Student: The target is the ArpU family phage packaging/lysis transcriptional regulator from Fructilactobacillus.

Target sequence: MALIPEIDREATIKKTKNFFKKVWPRIVLQSGLTAMSLRSPEITDMPTSAPTGNANEKLMVRMLERQDDVKNVIRCINSLEAKKKEIMRASYIDNIPNWKIAQQLGYSEPRYYQLKNEALVDFADASSVYGFKLLIEKS

Starting binder sequence: EEKKEEKEELEAEIAELEEFIQLAEAQIAQLYKNGAKSPDDIKSLRQLLKYRKNLKKELEDVKKKLAEQ

This is the structural model for those sequences.
């Protein structure tokens, strides 16, 4: 086996797009965090919280686990190079359509999609430290 | 095929949502049982009711997607 396995970029991009389409919205919902919280620059620094009171601790544990997942996804997005971070935040946190992001940032559509695909691969790589299995190897 | 894998993912998502809903319902019931009279208890109850509502809406949406398989 080679010392550095080659990444299947197309499969990685597809899996990462699917993560943001299906898994990310579910994680956000289960976390109990609001859309406003997701947009906050302090989201990764905010204290973890869940409803309490005379309540079953099991829900609190599960909600806090999902809040940690949300924070880790945002940390990975924020770790990207500035252009890629801006694209990923606009696309997946602010839910702005691709054509409008390209227009707002002043990129041609081919250049925008090139950068977004690079950002998706970089996100998949960054997220591996948190156990999201988005990098796909060839072979 | 891809449809079989998608069906299994939807079923797993439903099971997880039902778990979260069950836990939320148990916590809501506990607050009612103990008397939700303090401002903190009332705030917690309102948050839980909204949370449960949002989870139930998502569960309904996922079940609809599964039925379209």
């Amino acid at each position: 086996m080679a010392l550095i396995p080659e990444i299947d970029r197309e499969a990685t991009i597809k899996k990462t797009k699917n993560f943001f389409k299906k898994v990310w919205p579910r994680i956000v919902l289960q976390s109990g965090l609001t859309a406003m919280s997701l947009r906050s620059p302090e989201i990764t620094d905010m204290p973890t919280s869940a409803p309490t009171g005379n309540a079953n601790e099991k829900l609190m544990v599960r909600m806090l686990e999902r809040q940690d997942d949300v924070k880790n996804v945002i940390r990975c997005i924020n770790s990207l190079e500035a252009k890629k971070k801006e694209i990923m935040r606009a696309s997946y946190i602010d839910n702005i359509p691709n054509w409008k992001i390209a227009q707002q940032l002043g990129y041609s559509e081919p250049r925008y999609y090139q950068l977004k695909n690079e950002a998706l691969v970089d996100f998949a790589d960054a997220s591996s430290v948190y156990g999201f299995k988005l990098l796909i190897e060839k072979s | 095929e891809e449809k079989k894998e998608e069906k299994e993912e939807l079923e797993a998502e439903i099971a997880e949502l039902e778990e979260f809903i069950q836990l939320a319902e148990a916590q809501i019931a506990q607050l009612y049982k103990n008397g939700a009279k303090s401002p903190d208890d009332i705030k917690s109850l309102r948050q839980l009711l909204k949370y449960r509502k949002n989870l139930k809406k998502e569960l309904e949406d996922v079940k609809k997607k599964l039925a379209e398989q």

Tutor: All structures and outcomes here are computed predictions, untested by experiment.

Student: What does the binder do with phenylalanine in place of Leu17?

Tutor: Predicted affinity increases. On the binder's first helix, Leu17 only grazes the target's Leu29 and Gln30, whereas phenylalanine rests against both and against Arg26. The larger ring probably fills space that leucine leaves open. This design becomes the template, the best so far, on which further mutations are made.

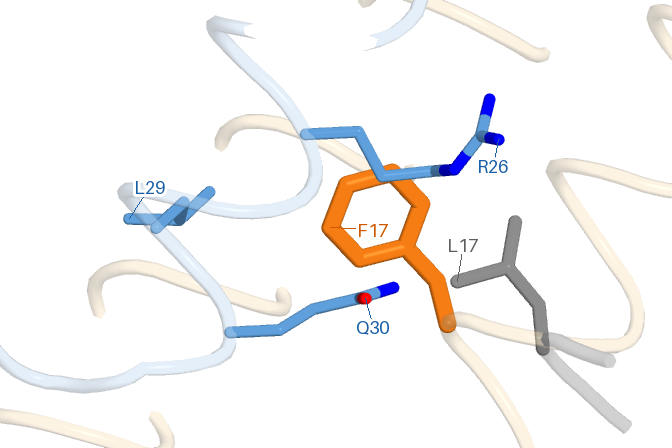
Phenylalanine (orange) in place of Leu17 (gray), with target Arg26, Leu29 and Gln30 (blue). In every panel, a dashed line is a polar contact in that particular model; the text goes by what most predictions agree on, which may be fewer bonds.

Student: And glutamine in place of Glu13?

Tutor: Computed binding goes down. Glutamine still lies against target Arg26 but cannot form glutamate's salt bridge, which suggests that the charge helps in this setting. The template keeps Glu13.

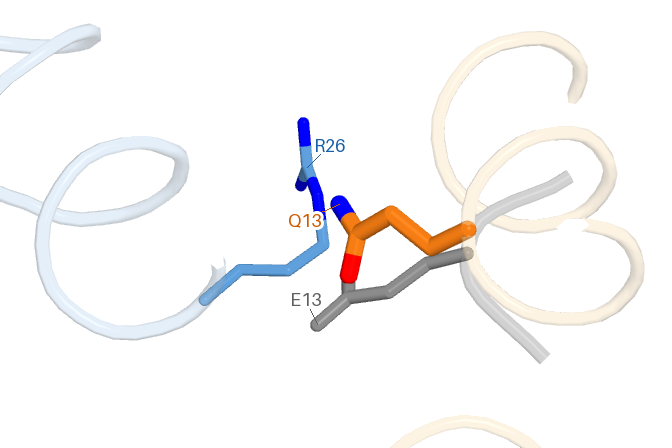
Glutamine in place of Glu13, with target Arg26.

Student: What about glutamate in place of the binder's Gln30?

Tutor: Predicted binding is essentially unchanged. This first-helix position trades faint contact with target Thr52 and Ala55 for contact with Asn54, and the new charge finds no salt bridge. The template stays.

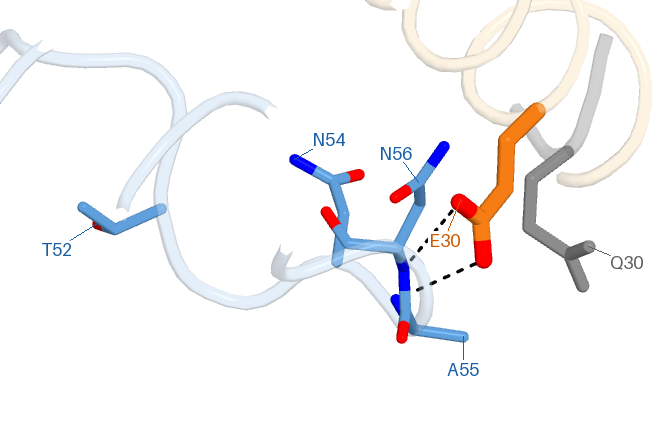
Glutamate in place of binder Gln30, with target Thr52, Asn54, Ala55 and Asn56.

Student: On the second helix, how does valine in place of Gln47 fare?

Tutor: By the model, it is about as likely to bind. Gln47 skims target Thr48, while valine meets the target's Ala35, Met36 and Pro51 as the binder shifts position. These nonpolar contacts bring no net benefit, and the mutation is dropped.

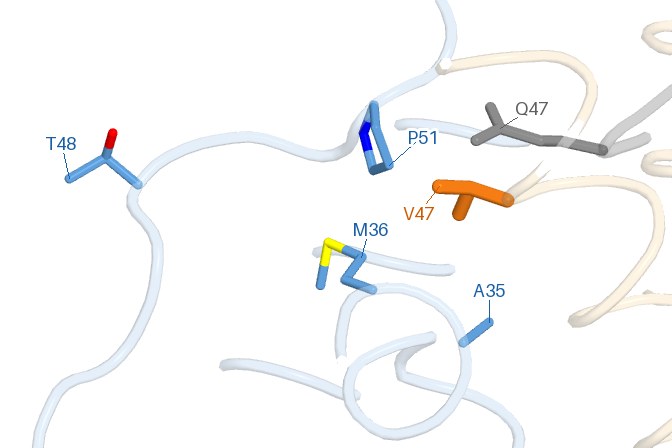
Valine in place of Gln47, with target Ala35, Met36, Thr48 and Pro51.

Student: What happens with asparagine in place of Glu16?

Tutor: Predicted affinity decreases sharply. Glu16 forms salt bridges with target Arg26 and Arg66; the shorter, neutral asparagine instead makes hydrogen bonds to target Gln30 and Arg62. Among so many arginines, those seem a poor substitute for a negative charge. Glu16 stays.

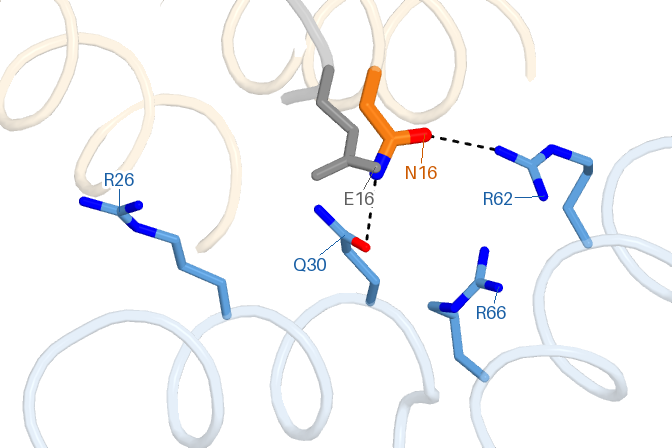
Asparagine in place of Glu16, with target Arg26, Gln30, Arg62 and Arg66.

Student: Suppose a trial puts histidine in place of Phe17 and alanine in place of Phe20?

Tutor: The design is far less likely to bind, by the model, and is set aside. In the template, the two rings together cover target Arg26, Leu29, Gln30, Arg62 and Arg66. The variant has no reliable placement, so its contacts are unknown. Lost hydrophobic bulk is a plausible cause, though the mutations cannot be judged separately.

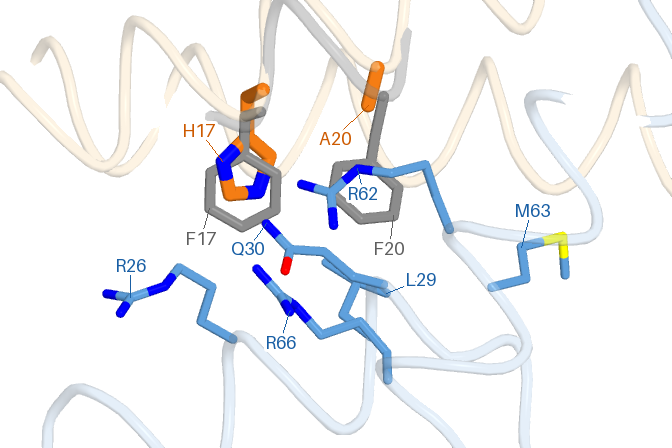
Histidine in place of Phe17 and alanine in place of Phe20, overlaid on the template's pose, with target Arg26, Gln30, Arg62 and Arg66.

Student: How about glutamine in place of Glu13, alanine in place of Gln27, glycine in place of Asn34 and glutamate in place of Lys43?

Tutor: Computed binding holds about level, so the template stands. The salt bridge from position 13 to target Arg26 goes again, and Ala27 keeps contact with target Asn56 but loses Leu59. Neither Gly34 nor Glu43 has a steady partner. Since Gln13 alone is unfavorable, the others may compensate, but the contacts don't show how.

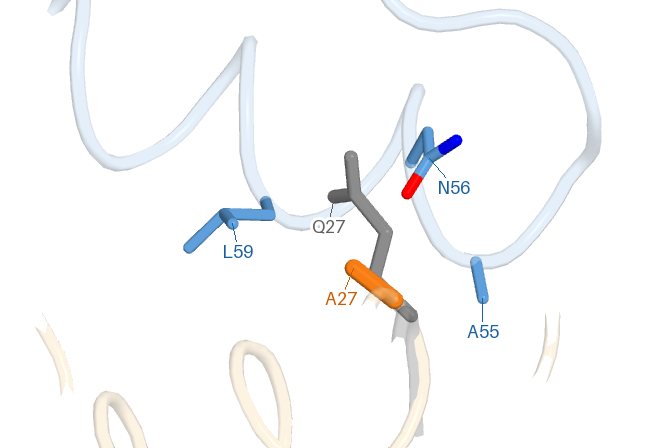
Alanine in place of Gln27, with target Ala55, Asn56 and Leu59.

Student: What comes of glutamate in place of binder Gln30 together with glutamate in place of Lys65?

Tutor: This design is predicted to bind much more tightly. Lys65, on the second helix, has no lasting target contact, but Glu65 forms salt bridges with target Lys22 and Arg26. Glu30 only brushes target Gly53 and makes little difference when tried alone, so the charge reversal at 65 is the likely source of the gain. Both mutations enter the template.

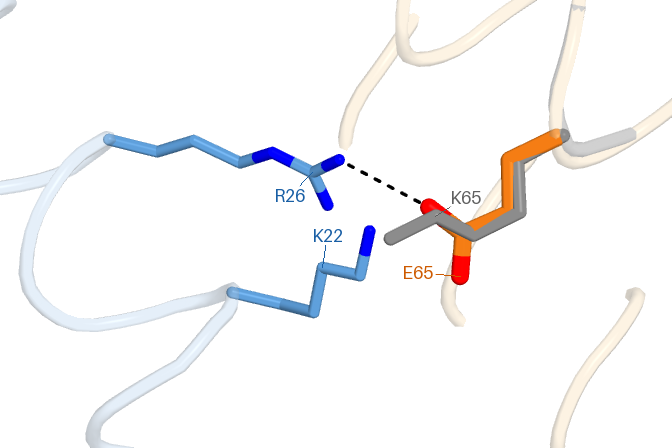
Glutamate in place of Lys65, with target Lys22 and Arg26 and the old binder overlaid on the new pose.

Student: And glutamine in place of Glu13, alanine in place of Gln27, histidine in place of Ser44 and isoleucine in place of Val62?

Tutor: Predicted binding is improved. Gln13 exchanges a salt bridge for hydrogen bonds to target Arg26 and the backbone of Lys22. Ala27 adds contact with target Leu59 and a backbone hydrogen bond to Asn56, perhaps because a small residue allows a closer approach. Nearby, binder Glu30 gains a hydrogen bond to the backbone of target Asn54. His44 hardly reaches target Pro47, and Ile62 leans on target Arg26 just as valine does. No single mutation can take the credit, and all four join the template.

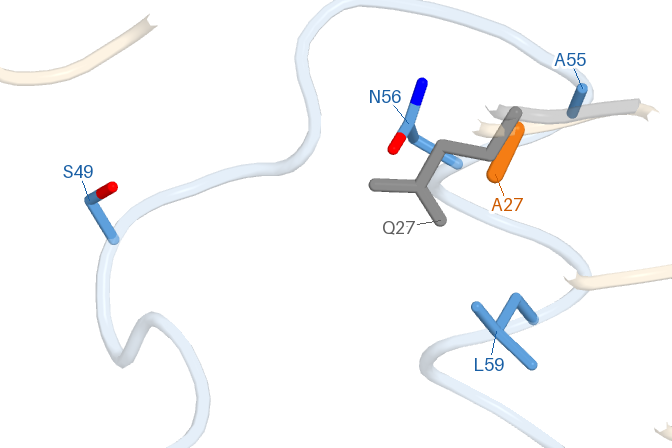
Alanine in place of Gln27, with target Ser49, Ala55, Asn56 and Leu59.

Student: What does aspartate in place of Glu58 do?

Tutor: Predicted affinity decreases. Aspartate keeps the salt bridge to target Arg26 and the contact with Leu29, but no longer nestles against that arginine. Glutamate's extra methylene group appears to matter, and the template retains it.

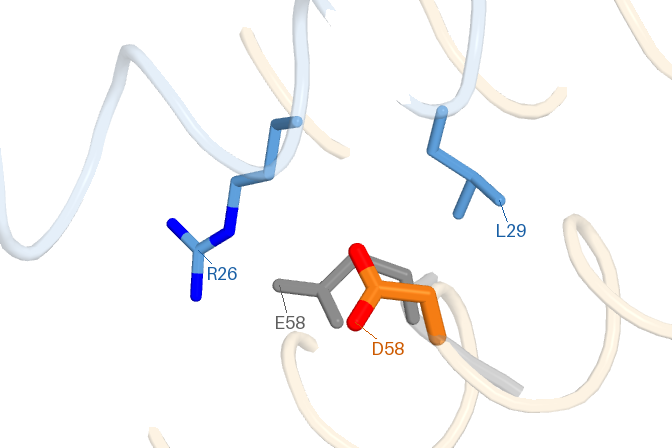
Aspartate in place of Glu58, with target Arg26 and Leu29.

Student: Take arginine in place of Lys3, arginine in place of Ala12, glycine in place of Asn34 and alanine in place of Glu68. What follows?

Tutor: Predicted affinity stays about the same. Asn34 only grazes target Thr52, and none of the other residues, old or new, holds a target contact. These positions seem peripheral, and the mutations are not kept.

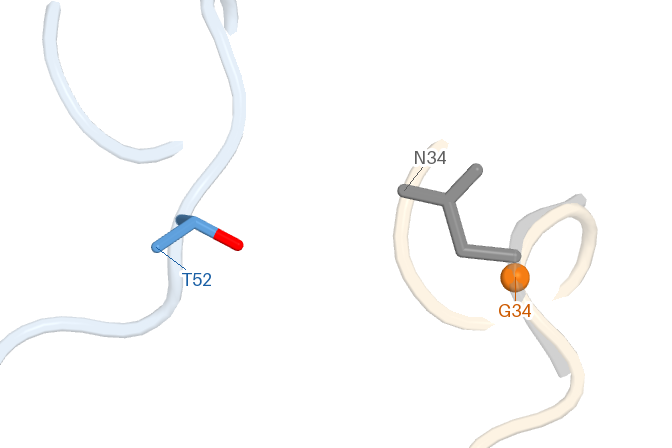
Glycine in place of Asn34, with target Thr52.

Student: What about glycine in place of Ala27, aspartate in place of Glu30, methionine in place of Leu31 and aspartate in place of Ile62?

Tutor: Computed binding goes down steeply, leaving the template as it is. By now Glu30 makes hydrogen bonds to the backbone of target Asn54, Ala55 and Asn56, and the shorter aspartate loses them. Gly27 gives up alanine's hold on target Asn56 and Leu59, and Asp62 loses target Arg26. Met31, like leucine, scarcely meets the target. Any of these losses could contribute.

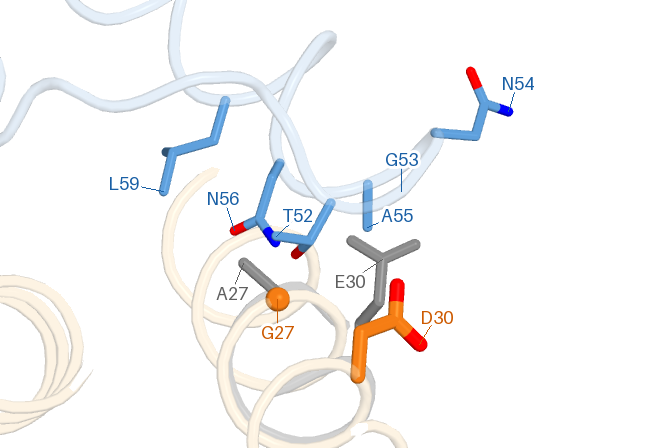
Aspartate in place of Glu30 and glycine in place of Ala27, with target Asn54, Ala55, Asn56 and Leu59.

Student: How does a trial fare with alanine in place of Leu10, serine in place of Gln13, glutamine in place of Glu58 and isoleucine in place of Glu65?

Tutor: It is predicted to bind more weakly and is not carried forward. Ala10 loses a faint contact with target Arg26, Ser13 lacks glutamine's hydrogen bonds, and positions 58 and 65 lose their salt bridges. Together they probably loosen the grip on target Lys22 and Arg26, although binder Glu16 regains a bridge to that arginine.

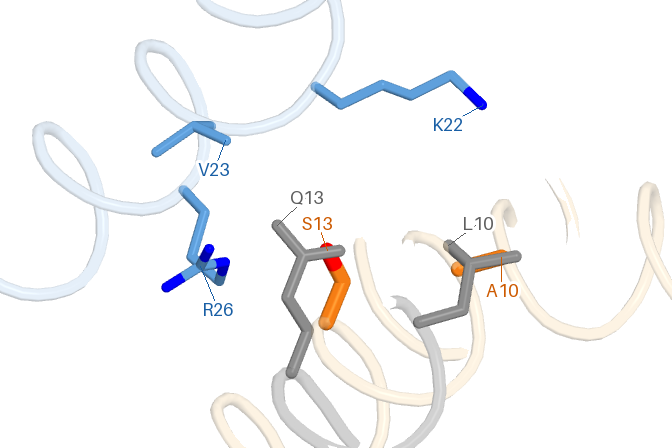
Serine in place of Gln13 and alanine in place of Leu10, with target Lys22, Val23 and Arg26.

Student: And asparagine in place of His44?

Tutor: Computed binding hardly moves. A hydrogen bond to target Ser49 replaces a glancing contact with Pro47. Such a bond may do little more than replace one with water. His44 remains.

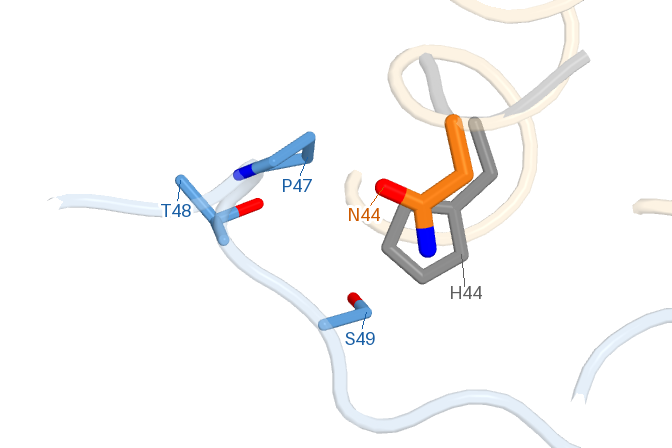
Asparagine in place of His44, with target Pro47, Thr48 and Ser49.

Student: What happens with arginine in place of Glu16, tyrosine in place of Glu19, phenylalanine in place of Ala27 and isoleucine in place of His44?

Tutor: Predicted binding is greatly reduced, so none is kept. Arg16 puts a positive charge beside target Arg66, where glutamate forms a salt bridge. Tyr19 touches target Arg62 but loses the bridge to it. Phe27 loses target Leu59 and the hydrogen bond to Asn56, and its bulk may explain why binder Glu30 also sheds hydrogen bonds. Ile44 has no steady partner. The individual effects cannot be separated.

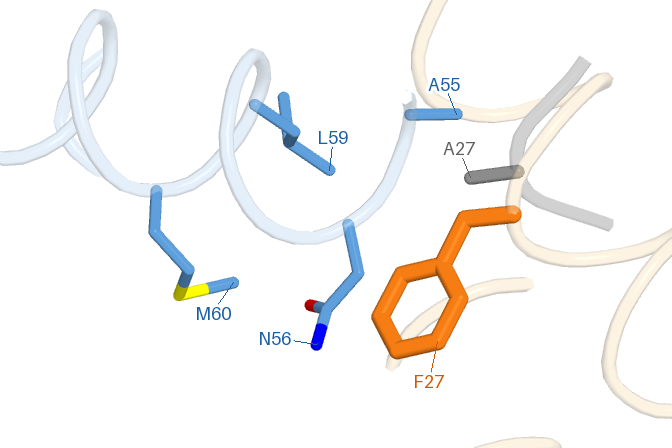
Phenylalanine in place of Ala27, with target Ala55, Asn56, Leu59 and Met60.

Student: How about tryptophan in place of Glu2, isoleucine in place of Leu23, lysine in place of Glu30 and glutamate in place of Leu55?

Tutor: By the model, binding is much less likely, and the template stands. No dependable arrangement emerges, so only the old contacts offer clues. Glu2 just brushes target Lys14, but Leu23 sits against target Leu59 and Arg62, and Leu55 against target Leu29 and Gln30. A charge at 55 may be costly there, and lysine's side chain cannot accept hydrogen bonds as Glu30 can.

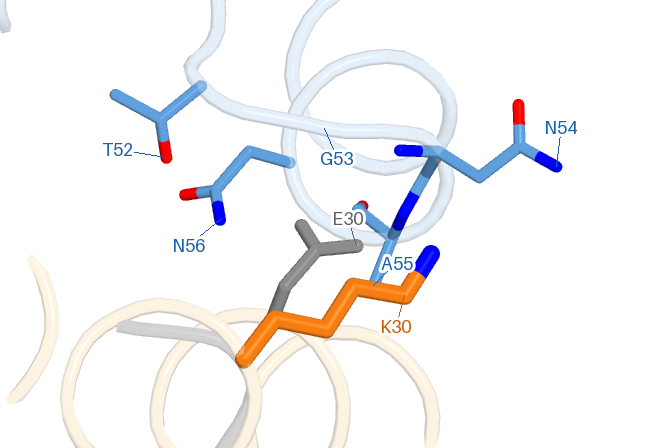
Lysine in place of Glu30, overlaid on the template's pose, with target Thr52 through Asn56.

Student: And asparagine in place of Leu23, aspartate in place of Leu31, proline in place of Asn34 and isoleucine in place of Glu65?

Tutor: The variant is far less likely to bind, by the model, and cannot be placed with confidence. It gives up the nonpolar side chain facing target Leu59 and the acid paired with target Lys22 and Arg26. Leu31 and Asn34 have only marginal contacts, though proline could disturb the first helix. Which matters most is unresolved.

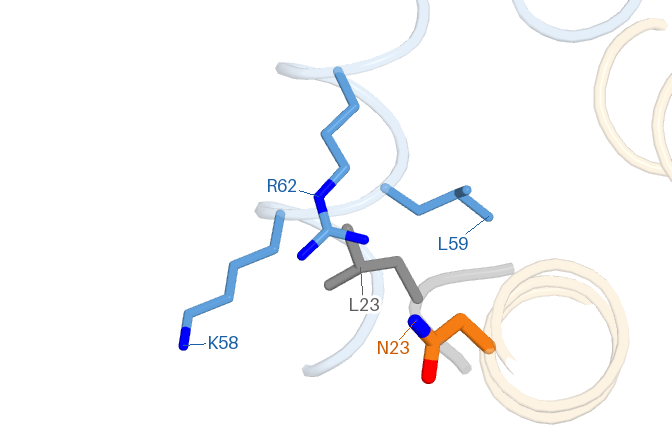
Asparagine in place of Leu23, with target Lys58, Leu59 and Arg62.

Student: Which design comes out best overall?

Tutor: The template carrying Gln13, Phe17, Ala27, Glu30, His44, Ile62 and Glu65. It is predicted to bind much more tightly than the starting design, with a confidently modelled interface.

Its sequence: EEKKEEKEELEAQIAEFEEFIQLAEAAIAELYKNGAKSPDDIKHLRQLLKYRKNLKKELEDIKKELAEQ

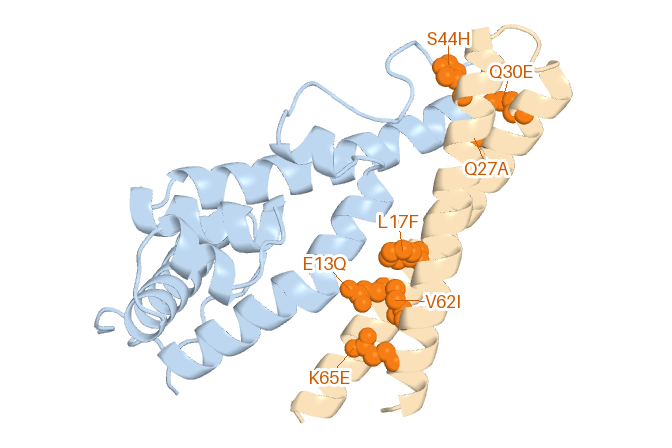
The final complex, with the target pale blue, the binder pale orange and the mutated side chains as orange spheres.

Student: So what does this target want from a binder?

Tutor: The predictions favor a hydrophobic center flanked by acids. In the center, the binder's aromatic Phe17, Phe20 and Tyr51, with Leu23 and Leu55, cover the target's Leu29, Gln30, Leu59, Met63 and neighboring arginines. Around them, binder Glu16 pairs with target Arg66, Glu19 with target Arg62, Glu5 with target Lys15, Glu58 with target Arg26, and Glu65 with target Lys22 and Arg26. Binder Gln13 and Ile62 add hydrogen bonding and nonpolar contact at that same arginine. Near target Asn56, the favored combination is a small alanine at 27 and a glutamate at 30 long enough to reach the target's backbone.

The predictions argue against removing the acid at 16 or shortening it at 58. With less certainty, since these mutations come in groups, they also disfavor losing the central phenylalanines, polar residues at 23 or 55, glycine or a bulky ring at 27, and lysine at 30. Extra contacts from positions 44 and 47 bring no predicted gain.